# Reading a minibinder's interface with a DinB-like protein

Target, a DinB-like domain-containing protein from Chitinophagaceae: MENAIDKAHFLQNEYTKKIAQIPAGTAPKWGKMNVQQMIEHMSDYVRIANGRTAMEIVTEEGMIPRMQAFLASDKPFKENTPNVLMADTPPPVRNESHEAAIAELQGEVDHFIHVHTTQPDTTLANPFFGHLNFEQQLQLLYKHSTHHLRQFGVE

Starting binder, 93 residues: LEDLLKKLKKLSKSKKPPNIKLDINAFDAEQIVSYLLDELEDSPNNLEDQEKTLKEIFEFFADIFKYLSEEQRKKAIAFLERLSKEFEEKKKQ

Predicted structure:
Amino acid sequence: MENAIDKAHFLQNEYTKKIAQIPAGTAPKWGKMNVQQMIEHMSDYVRIANGRTAMEIVTEEGMIPRMQAFLASDKPFKENTPNVLMADTPPPVRNESHEAAIAELQGEVDHFIHVHTTQPDTTLANPFFGHLNFEQQLQLLYKHSTHHLRQFGVE
Amino acid sequence: LEDLLKKLKKLSKSKKPPNIKLDINAFDAEQIVSYLLDELEDSPNNLEDQEKTLKEIFEFFADIFKYLSEEQRKKAIAFLERLSKEFEEKKKQ
Repeated sequence: MENAIDKAHFLQNEYTKKIAQIPAGTAPKWGKMNVQQMIEHMSDYVRIANGRTAMEIVTEEGMIPRMQAFLASDKPFKENTPNVLMADTPPPVRNESHEAAIAELQGEVDHFIHVHTTQPDTTLANPFFGHLNFEQQLQLLYKHSTHHLRQFGVE
Repeated sequence: LEDLLKKLKKLSKSKKPPNIKLDINAFDAEQIVSYLLDELEDSPNNLEDQEKTLKEIFEFFADIFKYLSEEQRKKAIAFLERLSKEFEEKKKQ
């Protein structure tokens, strides 16, 4: 999946369908989240990209270009990280079912696409990567979404 | 490196709460650290490049440190101490 149009199509039309294929009790290949915790994590994450959750930039201004260069690279997100900053216990689930969690995520993705296609000059702050335009948000969400699909055995 | 580590250890004793919750974006920060660690490993015979990358890792943590929870700060300090020790041992070889 190489271009912005294909990434947008994947996120809006394929991503949650692939998540729905994961059996409810599937253990992650790495990390500590169960499937529903992962889905809800992704909904929270997409809300930053679609503007429903406003964030401040925490990375020093001089480092932003380096962080954005990492984001622009084709390297997938790493499976084995030092685990310095992630919580030992994932947040408890908030949706009553996997189906409800998937519907929430689909809603956030639909809003993300809507915001950026109707207001194409929109940039929104990511705490570590800085102000991101639509193409950069698609790159970030594609890396993150495919990382979690691999986490549960889905290509 | 030593001066940054001393500053971070002093900040880790602060009783002020974090200004921003990074729970949602901790994943991004882990990926950035992992990326910088890969660059450190990609220059195994160049101590100057290794030290430059180590300083970037320390500076990244310094930039975010005031936003971290007490538990995250402890983990970050322990991690940076291990990296500093490993680098100093490489310099002796």

The binder's second helix lies against target M67, F70, F77, F128 and F129, between a histidine cluster and the loop from target T81 to M86. Its third and fourth helices cover the flanks.

All structures and binding effects here are model predictions, not experimental findings. Each design edits the template, the best binder so far. Residues are the binder's unless marked as the target's.

## The second helix

The first design makes A29S, E30P, Y35G and E39H. A29 touches target F128, E30 hydrogen-bonds to the backbone of target N83 through M86, Y35 meets target F70, and E39 pairs with target R66. Predicted affinity is sharply reduced. The binder settles differently, and although S29 bonds to the target loop, E30's bonds and the salt bridge disappear. Proline and glycine probably also unsettle the helix.

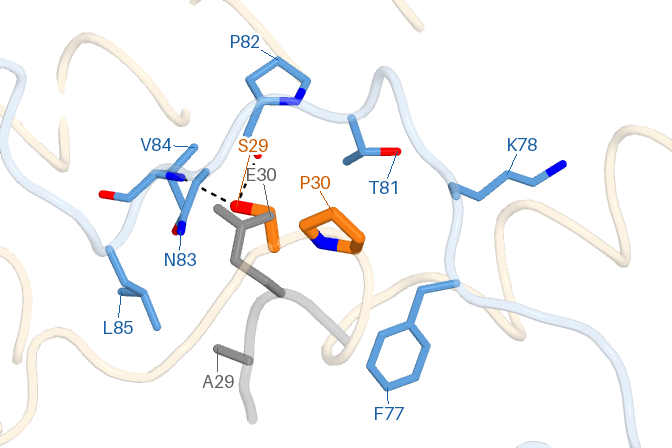
E30P and A29S near target T81 to L85, with the old binder overlaid on the new pose; old side chains are gray, new ones orange and target residues blue. Here and below, any dashes link polar atoms that lie close in one sampled model; the discussion ignores those that don't recur across predictions.

Next come N25T, F27A, I32P and D38G. N25 touches target P127 and F128, F27 meets target F77, H144 and H147, I32 sits among target M67, F128 and F129, and D38 pairs with target K78. The modelled binder holds the target far less firmly. A27 loses the ring's partners, P32 loses target F129, and the salt bridge goes. Lost packing and a mid-helix proline are plausible causes.

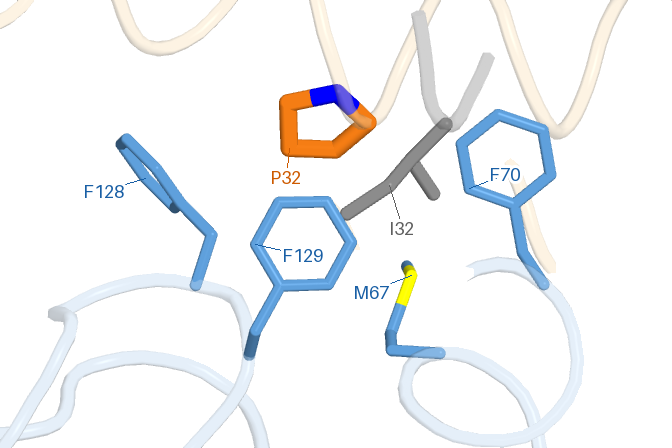
I32P among target M67, F70, F128 and F129.

D28T, Q31N, E56D and R73K follow. D28 hydrogen-bonds to target Y45 and N126, Q31 touches target F70 and F77, E56 pairs with target R66, and R73 has no steady partner. Predicted binding is about the same as for the template, which stays. T28 still bonds to target Y45, N31 keeps target F77, and D56 keeps the salt bridge, so these similar side chains seem to preserve enough.

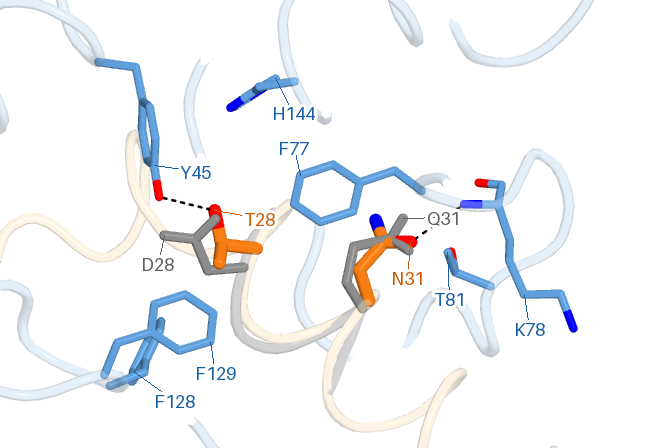
D28T and Q31N near target Y45, F77, K78 and F129.

Another design combines F27Y, D38E, E56Q and F61L, changing the ring by the histidines, the acids facing target K78 and R66, and a ring against target V84 and L85. It is expected to roughly equal the template and is not kept. Y27 shifts toward target M33, H41 and H148, and E38 adds a salt bridge to target K75. Q56 only hydrogen-bonds and L61 withdraws, so gains may offset losses.

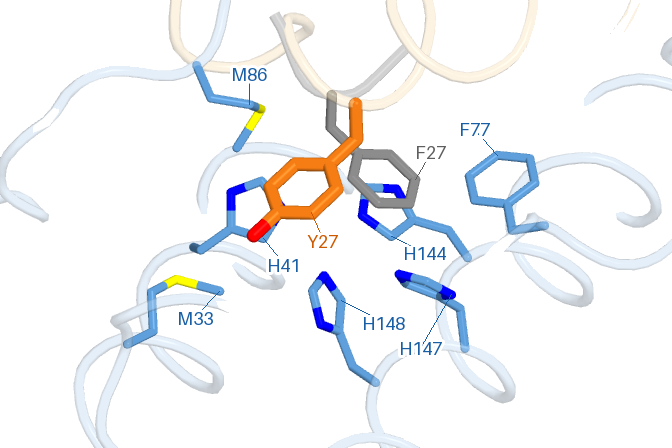
F27Y near target M33, H41, H144 and H148.

## Where the second and third helices meet

F60A and Y67L replace rings resting on target F128 and V58, respectively. Computed affinity drops steeply. A60 has no steady contact and L67 only grazes target V58, suggesting that this flank needs enough hydrophobic bulk to reach the target.

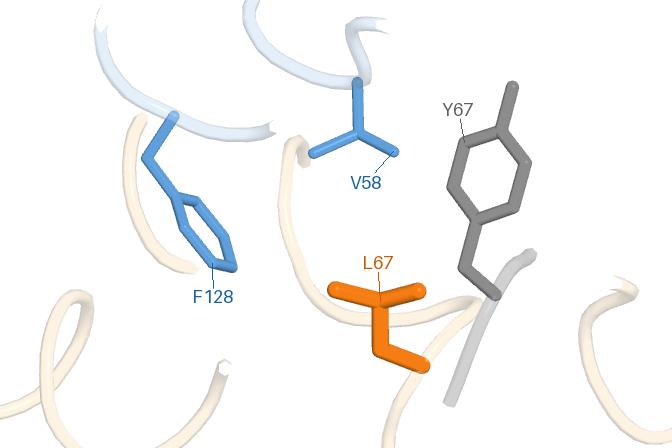
Y67L beside target V58 and F128.

L36F and D63A alter a leucine that just brushes target R66 and an aspartate bonded to the backbone of target E60. The binder is predicted to hold the target more firmly, and this becomes the template. F36 reaches target M63, R66 and M67, while A63 still touches target E60. Filling a greasy patch and removing an acid beside another acid could each help.

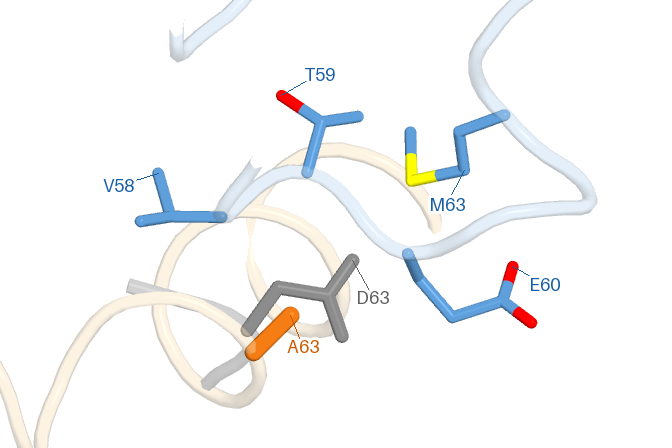
D63A near target V58, T59, E60 and M63.

## Around target F70 and F77

The next edits are I24L, E30Q, Q31N and Y35Q. I24 touches target D44, Y45 and I48, E30 grips the target loop's backbone, Q31 meets target F70 and F77, and Y35 contacts target F70 and R66. Predicted binding is stronger than for the template, so all four are carried forward. Q30 now hydrogen-bonds to target N83 and the backbone of target T81, and joins N31 against target F77. L24 keeps target D44 and I48, and Q35 keeps target F70. A neutral amide, able to both donate and accept hydrogen bonds, may suit the loop, though no edit is isolated.

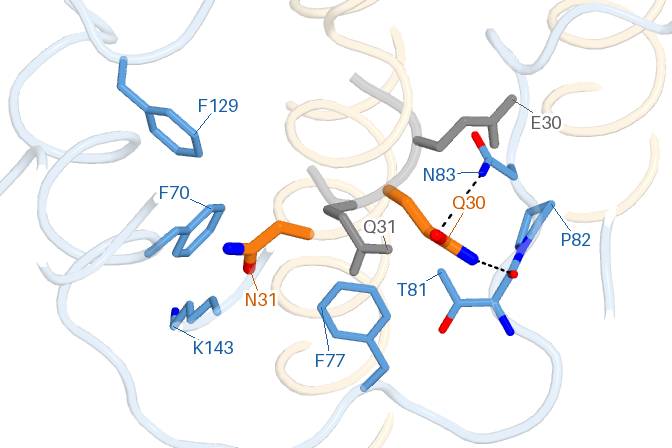
E30Q and Q31N near target F70, F77, T81 and N83.

Now consider L22M, I32V, Q35L and A76S. L22 touches target V58, P127 and F128, I32 contacts target M67, F70, F128 and F129, Q35 meets target F70, and A76 skims target V84. The variant is expected to fall far short of the template. M22 retains only target F128 and V32 loses target F70 and F128, while the other two change little. Looser hydrophobic packing is the likely cost.

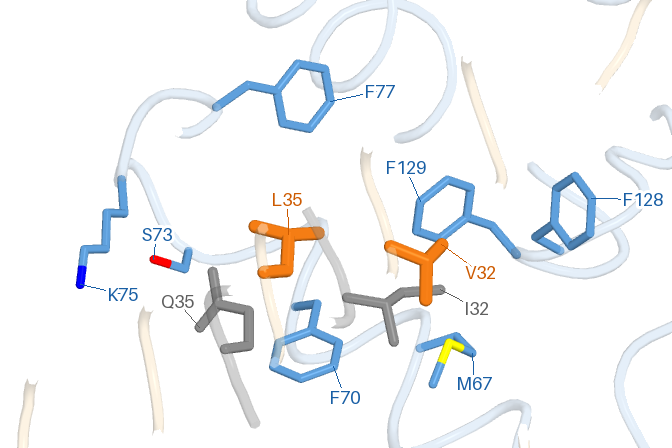
I32V and Q35L near target M67, F70, F128 and F129.

F36S and I64Y change a ring against target M67 and F70 and a side chain against target V58 and F128. Predicted affinity is greatly reduced. Y64 adds target L85, but S36 hardly reaches the target. The small polar serine probably leaves the greasy patch uncovered, though tyrosine may also crowd its neighbours.

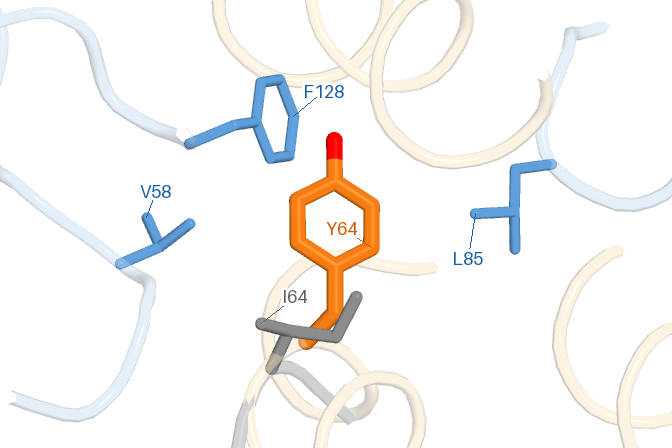
I64Y among target V58, L85 and F128.

## The histidine cluster and the rim

Take F27D, F36W, K75V and F79Y. F27 contacts target F77, K143, H144 and H147, F36 covers target M67 and F70, K75 pairs with target D88, and F79 touches target P82. The modelled binder holds the target less firmly. W36 and Y79 keep their partners. D27 bonds to target N83 and H148 but loses target K143 and H147, and V75 cannot form the salt bridge. The new bonds apparently do not repay these losses.

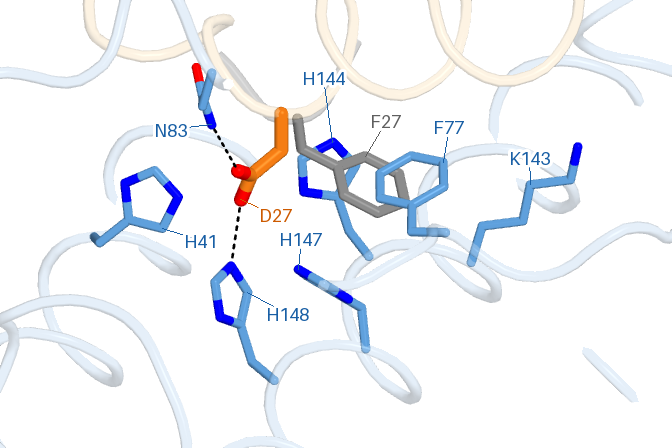
F27D near target F77, N83, H144 and H148.

L22I, L24K, Q30V and Q35M change the leucines by target P127 and I48, the glutamine bonded to the target loop, and the one beside target F70. Predicted binding is much weaker than for the template. I22 loses target V58 and P127, K24 loses target I48, and V30 forms no hydrogen bonds, while M35 keeps target F70. Both the lost packing and the lost bonds probably matter.

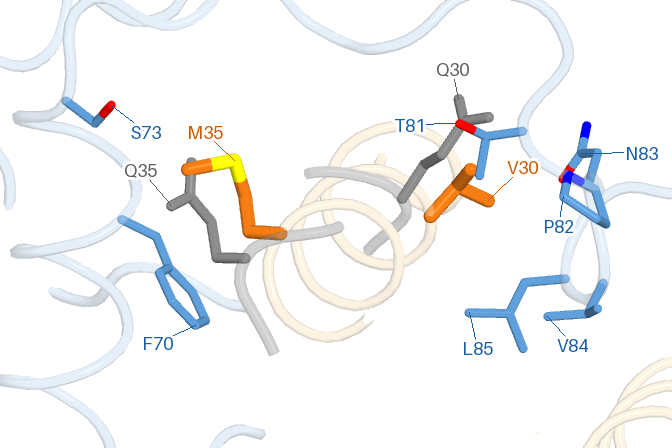
Q30V and Q35M near target F70, T81 and N83.

K21I, F27Y, D38Y and F79Y involve a lysine grazing target M55, the ring by the histidines, an aspartate against target K75, and the ring on target P82. This variant is expected to fall short of the template. Yet every edited residue gains contacts, with Y27 reaching target M33, H41, M86 and H148. The contacts do not explain the decline.

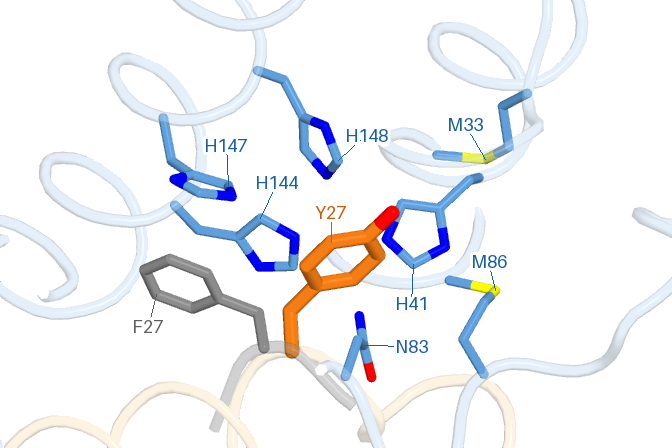
F27Y near target M33, H41, M86 and H148.

## The flanks of the second helix

Then come S34L, E39R, F60Y and A63L. S34 bonds to the backbone of target K78, E39 pairs with target R66, F60 touches target M67 and F128, and A63 lies near target E60. Computed affinity falls markedly. L34 loses the hydrogen bond, Y60 pulls away, and L63 rests against target E60. R39 puts a positive charge beside target R66, likely turning attraction into repulsion.

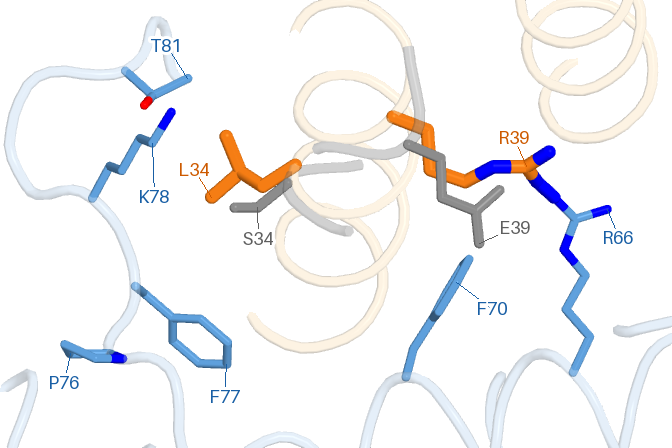
S34L and E39R near target R66, F70, K78 and T81.

N25V, A26Y, A29V and Q30H alter the stretch touching target P127, F128 and L85, plus the glutamine bonded to target T81 and N83. The binder is predicted to hold the target less firmly. V25 and Y26 gain contacts and V29 keeps its own, but H30 lacks glutamine's hydrogen bonds, which may outweigh the added surface.

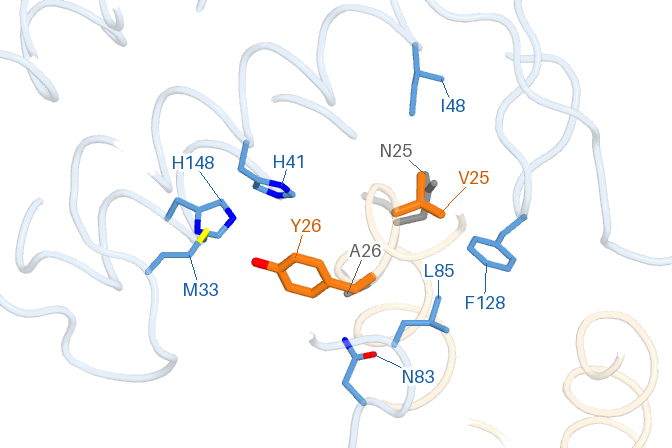
N25V and A26Y near target H41, N83, L85 and F128.

L22E, S34A, A63G and F79I change the leucine by target F128, the serine bonded to target K78, the alanine near target E60, and the ring on target P82. Predicted binding is far weaker than for the template. The binder shifts, E22 leaves the hydrophobic patch, A34 loses the hydrogen bond, and I79 loses target P82. A charge probably suits that patch poorly, and glycine may loosen the third helix.

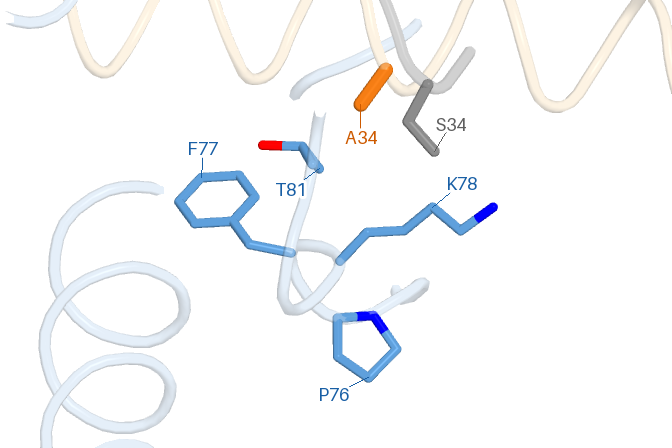
S34A near target P76, F77, K78 and T81.

## What this target wants

The best design carries I24L, E30Q, Q31N, Y35Q, L36F and D63A. It is predicted to bind far better than the starting binder, with a confidently modelled interface.

Its sequence: LEDLLKKLKKLSKSKKPPNIKLDLNAFDAQNIVSQFLDELEDSPNNLEDQEKTLKEIFEFFAAIFKYLSEEQRKKAIAFLERLSKEFEEKKKQ

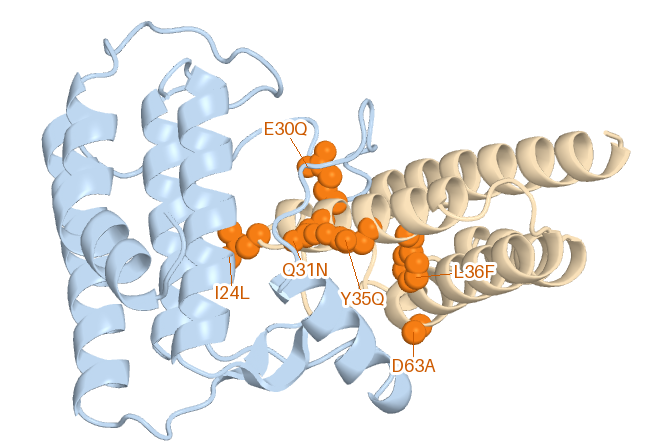
The final complex, with the target pale blue, the binder pale orange and side chains that differ from the start as orange spheres.

Because edits always came in groups, preferences at single positions remain inferences. The predictions favor a hydrophobic centre: I32, F36 and F60 around target M67, F70 and F128, with L22 and I64 by target V58 and F27 between target F77 and the histidines. Around it they favor well-placed polar groups: D28 toward target Y45 and N126, Q30 and S34 toward the target loop, and the acid E39 facing target R66. Alanine suits position 63, beside target E60.

They disfavor proline or glycine within the helices, smaller side chains in the hydrophobic centre, charges replacing L22 or L24, and a positive charge facing target R66. Extra contacts from bulkier side chains do not by themselves improve predicted binding.